Scientist: The target is a GntR C-terminal domain-containing protein from Eubacteriales, with this sequence: MIEPDIAALACANATAGQLAQLKVLCDEVEMLYTQGHDHIQKDVEFHSYIAKISGNMVVERLIPVINTSVVVFANITYRRLMNETIETHRAIVSCIEKRDAVGAKCAMNMHLTYNRQAIMELITEQKSKNKIKKNTSDV

The starting minibinder is: MSRRELLRRLAEDLRDNLDLQRELVRAFSEALSEDEEGSDDDDEDDDEDRSASQRIIRLAQSNVARMAKAEVSLQRILNQ

The predicted pose of the binder on its target:
């Protein structure tokens, strides 16, 4: 979960214009998600923009990893995490606006923790389905 | 936070993400292999769902490889 420290760095570096754009991305994710439209590309843009704001060259080289991770996780979890995603995206933006680096790190960590927990539950469910299919194949 | 501490945390988090995506790939790839053996019963909706799942698993596999290379690069910097 590399993004909590990236969000903290964004607190120091975000310009007023960058913050305004981050709020637009946050609103667009929420609007698409709540309308039942595909929000995943906007979710990628939201996370990638936070990484760009951080201004760190190592973080910038990790943007492709971040982008692909968002695509993978969001496609797996989108039916389970709408409220958590909207709430934690809002908290991240609020902390960055306030220049609260500890708060931004915590909000991003909570966002990613919700995703990890949902992914682990889906993996467990899939393993159970795999076991059931093996058992029924003998019938 | 120091630059070295940031790099250490990035490497640790990258490893955790890598491990999670590996576990995801393993669980869902097993299901896809079993479904391929039964492909003669194909419903168009089932084929679309399998195709979408295969694309996500291929993305995760590719990202696992990318993350592994990035983690090696970070460890090399940290050991300088």
């Amino acid at each position: 979960m590399i993004e909590p420290d990236i969000a903290a760095l964004a607190c120091a570096n975000a310009t007023a214009g960058q913050l305004a754009q981050l709020k637009v991305l946050c609103d667009e994710v929420e609007m698409l998600y709540t309308q039942g439209h595909d929000h995943i590309q906007k979710d990628v843009e939201f996370h990638s923009y936070i990484a760009k704001i951080s201004g760190n060259m190592v973080v910038e080289r990790l943007i492709p990893v971040i982008n692909t991770s968002v695509v993978v996780f969001a496609n797996i979890t989108y039916r389970r995490l709408m409220n958590e995603t909207i709430e934690t995206h809002r908290a991240i933006v609020s902390c960055i606006e306030k220049r609260d680096a500890v708060g931004a790190k915590c909000a991003m960590n909570m966002h990613l923790t919700y995703n990890r927990q949902a992914i682990m539950e889906l993996i467990t469910e899939q393993k159970s389905k795999n076991k059931i299919k093996k058992n029924t194949s003998d019938v | 936070m120091s630059r070295r501490e940031l790099l250490r945390r990035l490497a640790e988090d990258l490893r955790d993400n890598l491990d999670l995506q590996r576990e995801l790939v393993r669980a869902f790839s097993e299901a896809l292999s079993e479904d391929e053996e039964g492909s003669d019963d194909d419903d168009e909706d089932d084929d679309e769902d399998r195709s979408a799942s295969q694309r996500i698993i291929r993305l995760a596999q590719s990202n696992v490889a990318r993350m592994a290379k990035a983690e090696v690069s970070l460890q090399r910097i940290l050991n300088q």

Colleague: The structures and effects we discuss are computed predictions, plausible but not verified by measurement.

Scientist: What does L6M+L59A do to the starting binder?

Colleague: It is predicted to weaken binding greatly. In the binder's first helix, M6 rests against target N56, which L6 only grazes. In the second, L59 lightly touches target T68, V71 and V72, while A59 reaches only V72. Binder Q21 also loses its hydrogen bond to target S69. Shrinking residue 59 may loosen this region, but the mutations aren't separated.

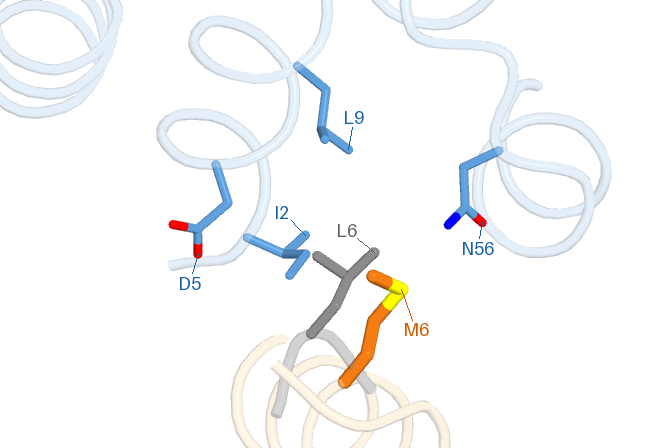
L6M near target I2, D5, L9 and N56, with the old side chain gray, the new one orange and target residues blue. Each close-up shows one of several predicted models, with close polar atoms joined by dashes; the text follows the consensus of the predictions, so the two can differ.

Scientist: How about L7Y+A11L+L14F, all in the first helix?

Colleague: Predicted binding is essentially unchanged. Y7 lies against target V58 as L7 does, and residue 11 has no steady target contact either way. F14 covers target L62 and V65, where leucine only brushes V65. An aromatic ring suits that nonpolar patch, yet the combination brings no gain.

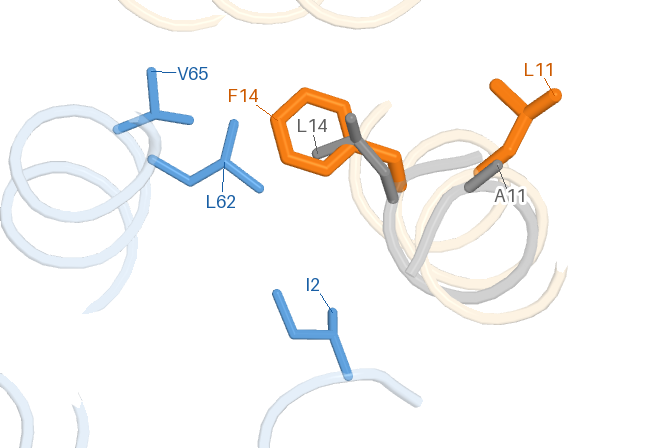
L14F and A11L with target I2, L62 and V65.

Scientist: And R9K+A31F+A60M?

Colleague: The predicted effect is strongly negative, and no reliable binding arrangement emerges. In the starting design, binder R9 forms a salt bridge with target D5, A31 skims target Q126 and N130, and A60, in the second helix, sits against target V72. Lysine keeps the charge, so crowding at either alanine site is a reasonable guess.

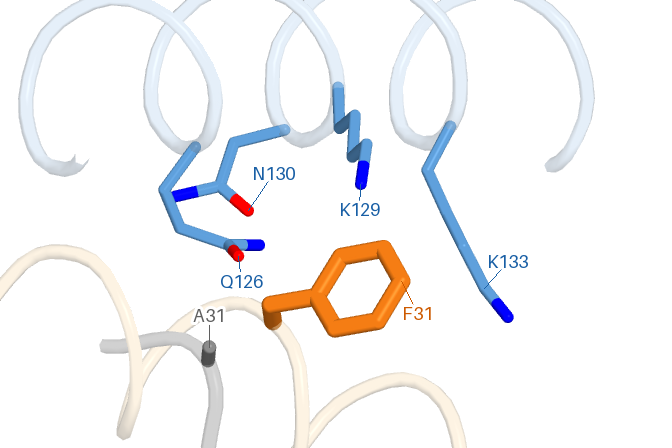
A31F with target Q126, K129, N130 and K133.

Scientist: What happens with L6Q+E34R?

Colleague: This candidate is predicted to weaken binding. Q6 stays at the fringe of target N56, like leucine. Binder E34 hardly reaches target K133, whereas R34 lies along N130 and K134 and hydrogen-bonds to the N130 backbone. However, binder E30 loses its contact with N130. Placing a positive charge among the target's lysines may outweigh the new bond.

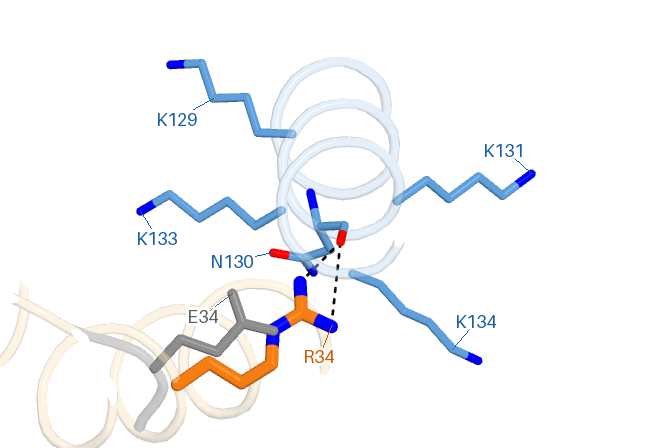
E34R with target K129, N130, K131, K133 and K134.

Scientist: What about the aromatic pair M1Y+D16F?

Colleague: The predicted effect is negative. At the binder's N-terminus, Y1 keeps methionine's contact with target D5 and adds hydrogen bonds to D5 and K105. F16 leans on target R116, which D16 only grazes. These gains don't explain the result, though removing a negative charge near an arginine could cost something.

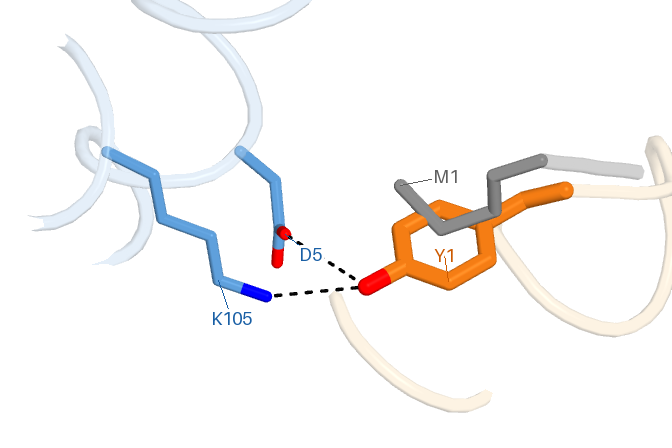
M1Y with target D5 and K105.

Scientist: How does R3Q+E23Q fare?

Colleague: It is predicted to strengthen binding and becomes the current lead. Both sites are in the first helix. R3 has no steady partner, while Q3 hydrogen-bonds to target N56. Q23 gives up glutamate's salt bridge with target K127 and its packing on I123, retaining only light contact with M120 and I123. The new hydrogen bond may help, and the salt bridge seems dispensable in this pairing.

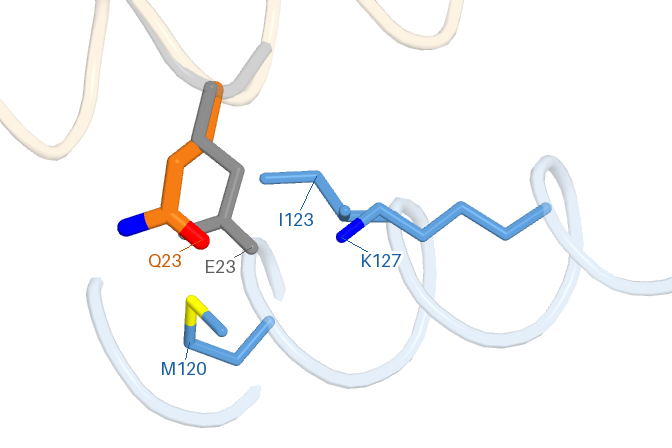
E23Q with target M120, I123 and K127.

Scientist: Building on that, what does L10A+L24E do?

Colleague: Binding is predicted to weaken sharply, with no dependable placement of the binder. In the current lead, L10 nestles against target I2 and L62, and L24, further along the same helix, against target I76 and I123. Alanine removes nonpolar bulk and glutamate brings a charge to a greasy surface, so either could be responsible.

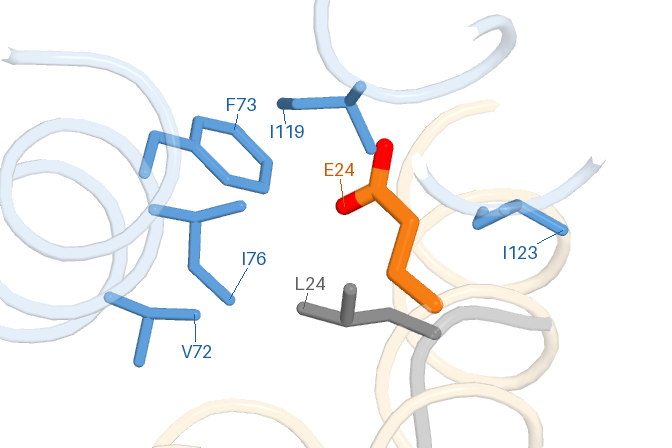
L24E, superimposed, with target V72, F73, I76, I119 and I123.

Scientist: And L14F+L24M+S53N?

Colleague: The predicted effect is large and negative. F14 trades target I2 for L62 and V65, M24 adds target V72 to leucine's I76 and I123, and residue 53 in the second helix stays off the target. Meanwhile, binder N17 and N63 lose hydrogen bonds to target S69 and the V65 backbone. Those losses may matter, but I can't assign them to one mutation.

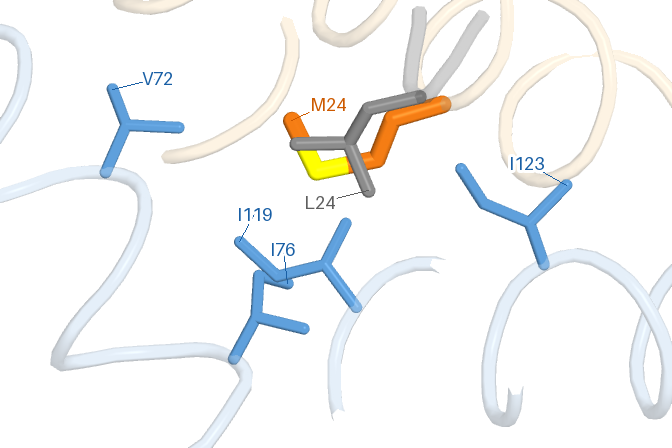
L24M with target V72, I76, I119 and I123.

Scientist: What comes of M1H+Q21G+D35W?

Colleague: That is predicted to weaken binding. H1 lets go of target D5. G21 loses glutamine's hydrogen bond to target S69 and its contact with F73, and glycine tends to destabilize helices. At the end of the first helix, W35 rests on target K133 but cannot form aspartate's salt bridge. Each change has a plausible cost.

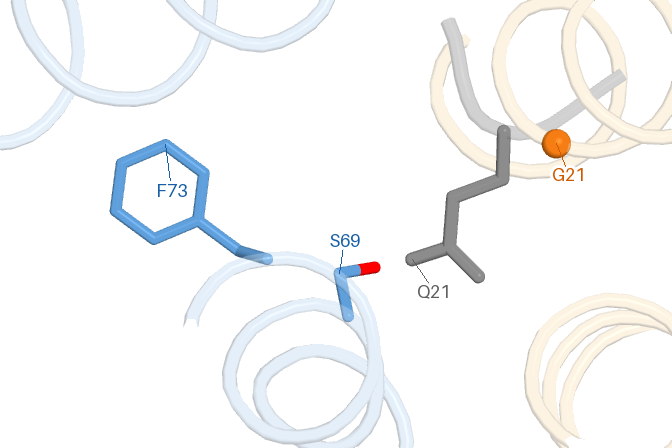
Q21G with target S69 and F73.

Scientist: How about L6I+Q23M?

Colleague: The predicted effect is neutral, so the current lead stays. I6 touches target L9 just as L6 does in the lead. M23 settles against target M120, which glutamine only brushes, and binder L59 moves into closer contact with target T68, V71 and V72. The extra nonpolar contact brings no evident benefit.

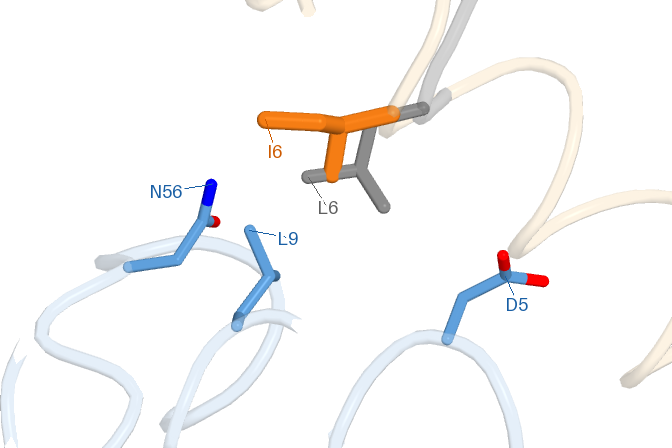
L6I with target D5, L9 and N56.

Scientist: And L6I+L59T+M67L?

Colleague: This candidate is predicted to strengthen binding, and all three mutations join the current lead. The binder shifts on the target. Residue 6 leaves target L9 for a nonpolar cluster of I2, V58 and V59. In the second helix, T59 sits against target N75 and I76, a partly polar spot that suits threonine, replacing leucine's light contacts around V71. Residue 67 moves from target V65 to V72. Binder Q3 also exchanges its hydrogen bond to N56 for contact with V58. Since L6I brings no gain alongside Q23M, the second-helix mutations probably contribute.

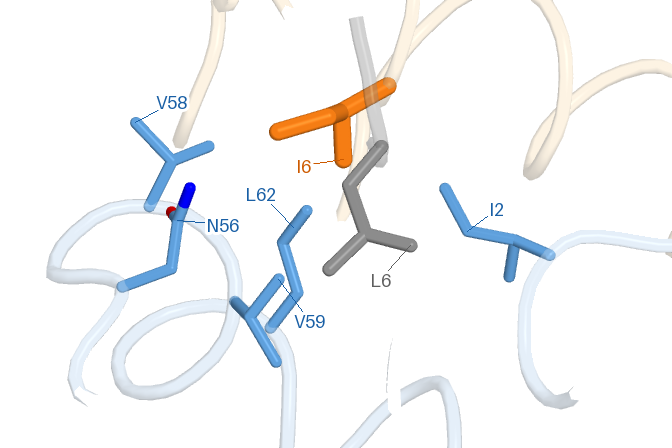
L6I with target I2, N56, V58, V59 and L62, the two binders superimposed.

Scientist: From there, what does L10I+Q23Y+A27K do?

Colleague: The predicted effect is strongly negative, leaving no credible model of the complex. In the current lead, binder L10 fits against target L62 and V65, Q23 against I123, and A27 against Q126, with a backbone hydrogen bond to N130. Isoleucine changes the shape at 10, while tyrosine and lysine need more room. Any of these could spoil the first helix's fit.

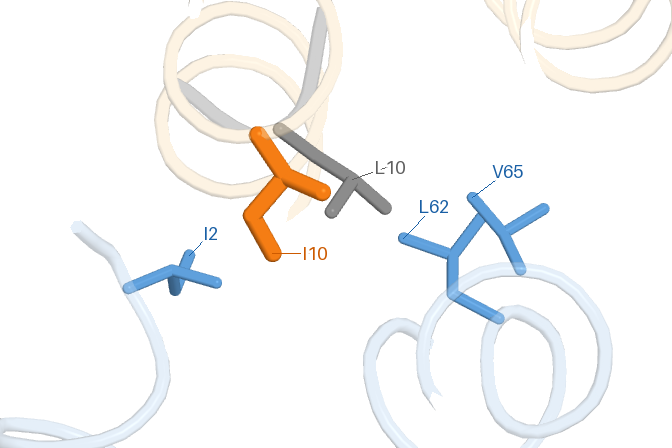
L10I, superimposed, with target I2, L62 and V65.

Scientist: What about L24M+I77L?

Colleague: Binding is predicted to stay about the same. M24 keeps target I119 and I123 and swaps I76 for F73. Near the end of the second helix, L77 loses isoleucine's faint contact with target R61 and L62. Flexible, nonpolar methionine seems acceptable at 24 here, so its earlier poor showing may reflect the accompanying mutations or the different lead.

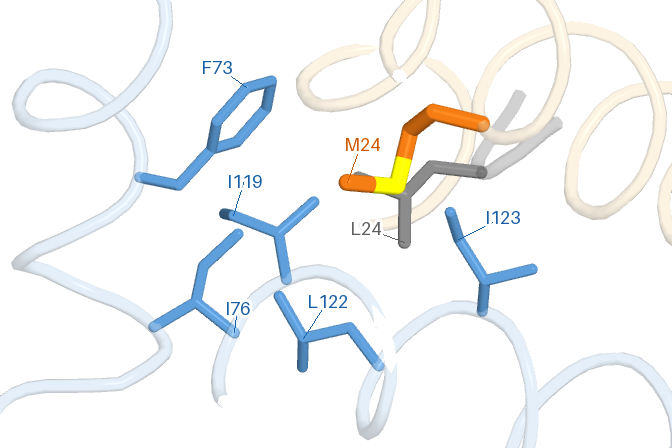
L24M with target F73, I76, I119, L122 and I123.

Scientist: How does M1F+A60I turn out?

Colleague: It is predicted to weaken binding substantially. Residue 1 moves from target I2 to D5, and I60 presses on target F73, whereas alanine just grazes I76. Binder I6, L7 and L10 lose their contacts with target V58, L62 and V65, respectively. Either larger residue might disturb how the first helix sits.

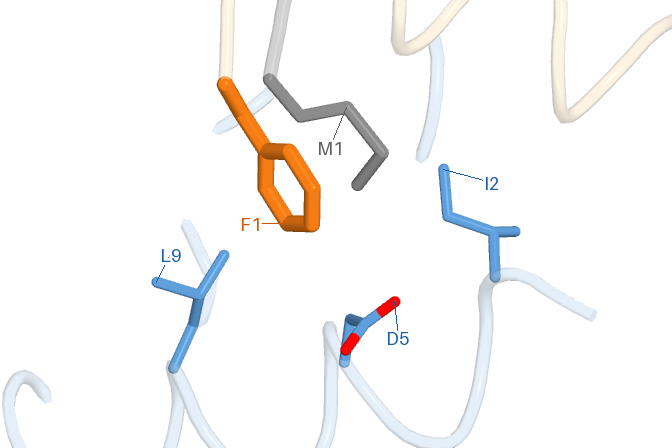
M1F with target I2, D5 and L9.

Scientist: And L24I+D35Q?

Colleague: The predicted effect is very unfavorable, and the binder changes position. I24 gains target V72 and F73 and keeps I76 and I119, but loses I123. Neutral Q35 drops the salt bridge with target K133. Binder Q3 and I6 also leave target V58. Isoleucine's branching near the backbone may fit poorly, or the salt bridge may help hold the helix in place.

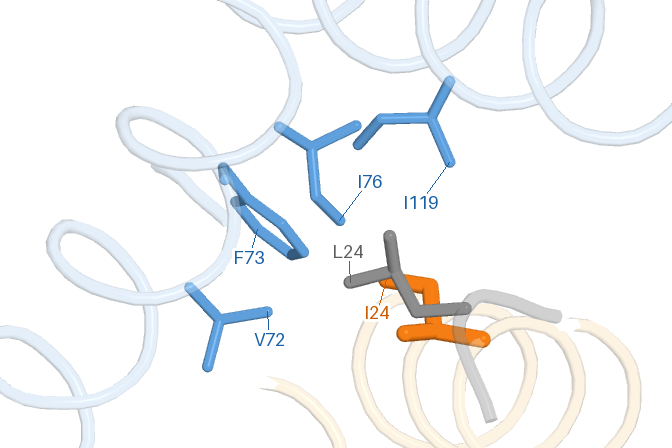
L24I with target V72, F73, I76 and I119, the two binders superimposed.

Scientist: What does E34D+I77F do?

Colleague: It leaves predicted binding much as it is. The shorter D34 loses glutamate's marginal contacts with target N130, K133 and K134. F77 spreads over target V58, R61 and L62, where isoleucine only brushes the last two. There appears to be room for a ring, but the pair offers no advantage.

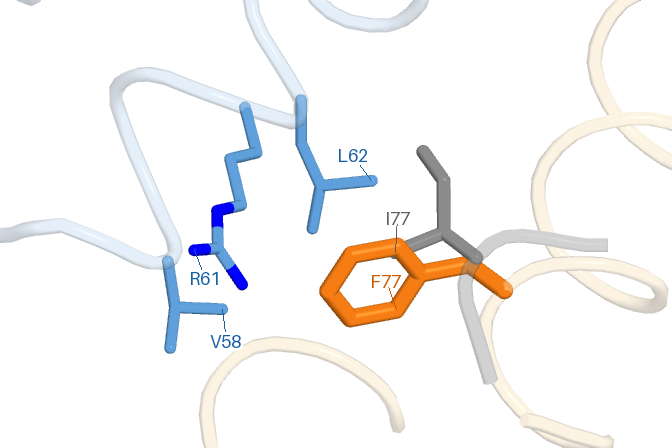
I77F with target V58, R61 and L62.

Scientist: And R9M+E30D?

Colleague: The predicted effect is negligible, and the current lead is kept. M9 retains contact with target I2 but loses arginine's salt bridge to D5 and hydrogen bond to the target M1 backbone. D30 scarcely reaches target N130, to which E30 hydrogen-bonds. These polar links seem expendable, perhaps because water can replace them.

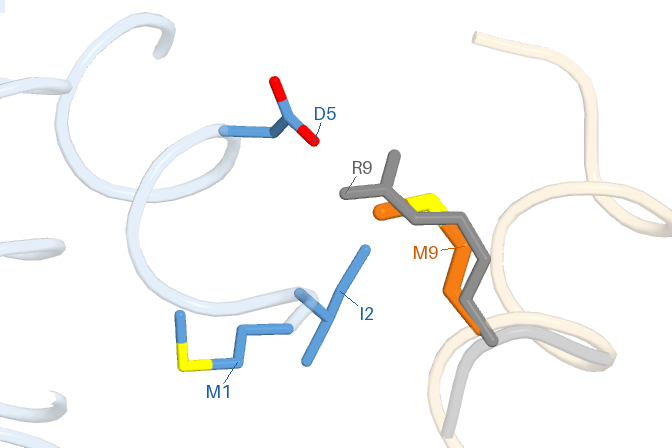
R9M with target M1, I2 and D5.

Scientist: What happens with L14K+A60W?

Colleague: Binding is predicted to weaken markedly. K14 keeps leucine's contact with target V65 and adds a hydrogen bond to S69, while W60 lies firmly against target I76, which alanine only skims. But binder Q21 loses its hydrogen bond to the target V72 backbone, and T59 leaves N75. Tryptophan may wedge the surfaces apart, or lysine's charge may sit badly beside valine.

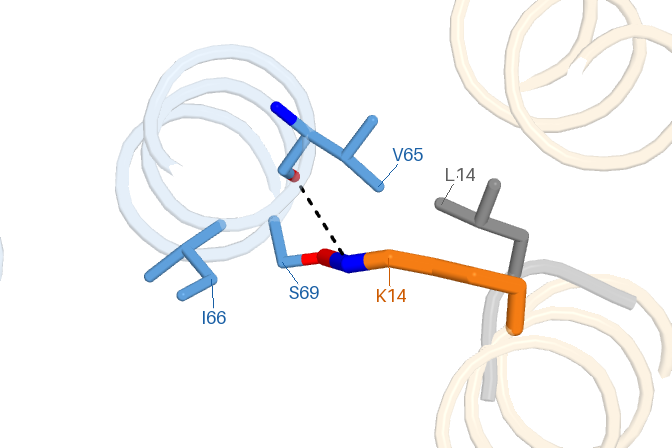
L14K with target V65, I66 and S69.

Scientist: How about A60Y+R66Q?

Colleague: Here the predicted effect is heavily negative. Y60 reaches target V72 as well as I76. Also in the second helix, Q66 hydrogen-bonds to target T68 in place of arginine's packing along V71 and V72. Binder I6 and L10 lose target V58 and V65. Every candidate enlarging residue 60 fares much worse, which suggests limited room, although each carries other mutations.

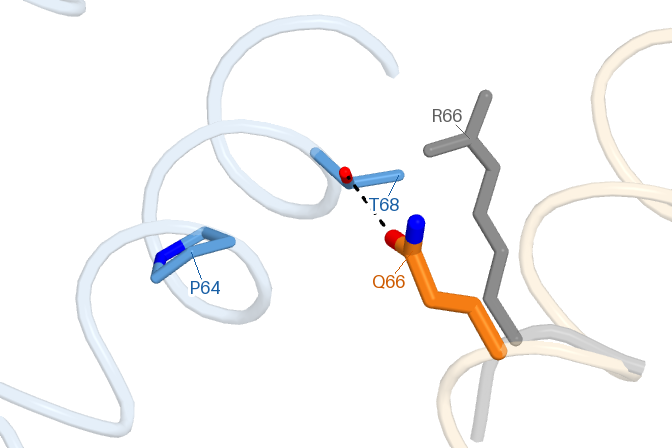
R66Q with target P64 and T68, the two binders superimposed.

Scientist: Which design comes out best overall?

Colleague: The one carrying R3Q+L6I+E23Q+L59T+M67L, which is predicted to bind more strongly than the start and has a confidently modelled interface: MSQREILRRLAEDLRDNLDLQRQLVRAFSEALSEDEEGSDDDDEDDDEDRSASQRIIRTAQSNVARLAKAEVSLQRILNQ

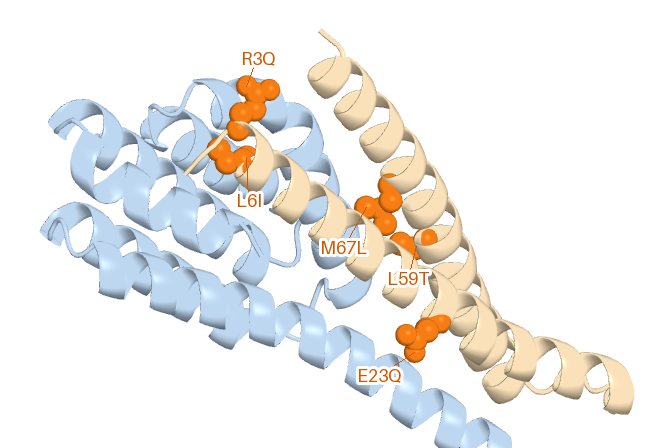
The final complex, with the target pale blue, the binder pale orange and side chains that differ from the start as orange spheres.

Scientist: So what does this target want from a binder?

Colleague: The predictions favor a first helix that covers two nonpolar patches. Binder I6, L7, L10 and L14 meet target I2, V58, V59, L62 and V65, while binder L20 and L24 meet target F73, I76, I119, M120 and I123. Leucine is the safest choice at 10 and 24, though methionine can serve at 24.

They also favor a second helix lying across target V72, N75 and I76, with threonine at 59, R66 and L67 against V72, and a small alanine at 60. Binder Q21 and N63 hydrogen-bond to the V72 backbone. Toward the edges, glutamines at 3 and 23 are favored as a pair, and an aspartate at 35, facing target K133, looks worth keeping.

The predictions argue against bulk at 60, aromatic rings at 1, a charge at 24, glycine at 21 and arginine at 34, though all these appear only in combination with other mutations. Extra contacts often bring no predicted gain, so what seems to matter most is keeping both helices seated together.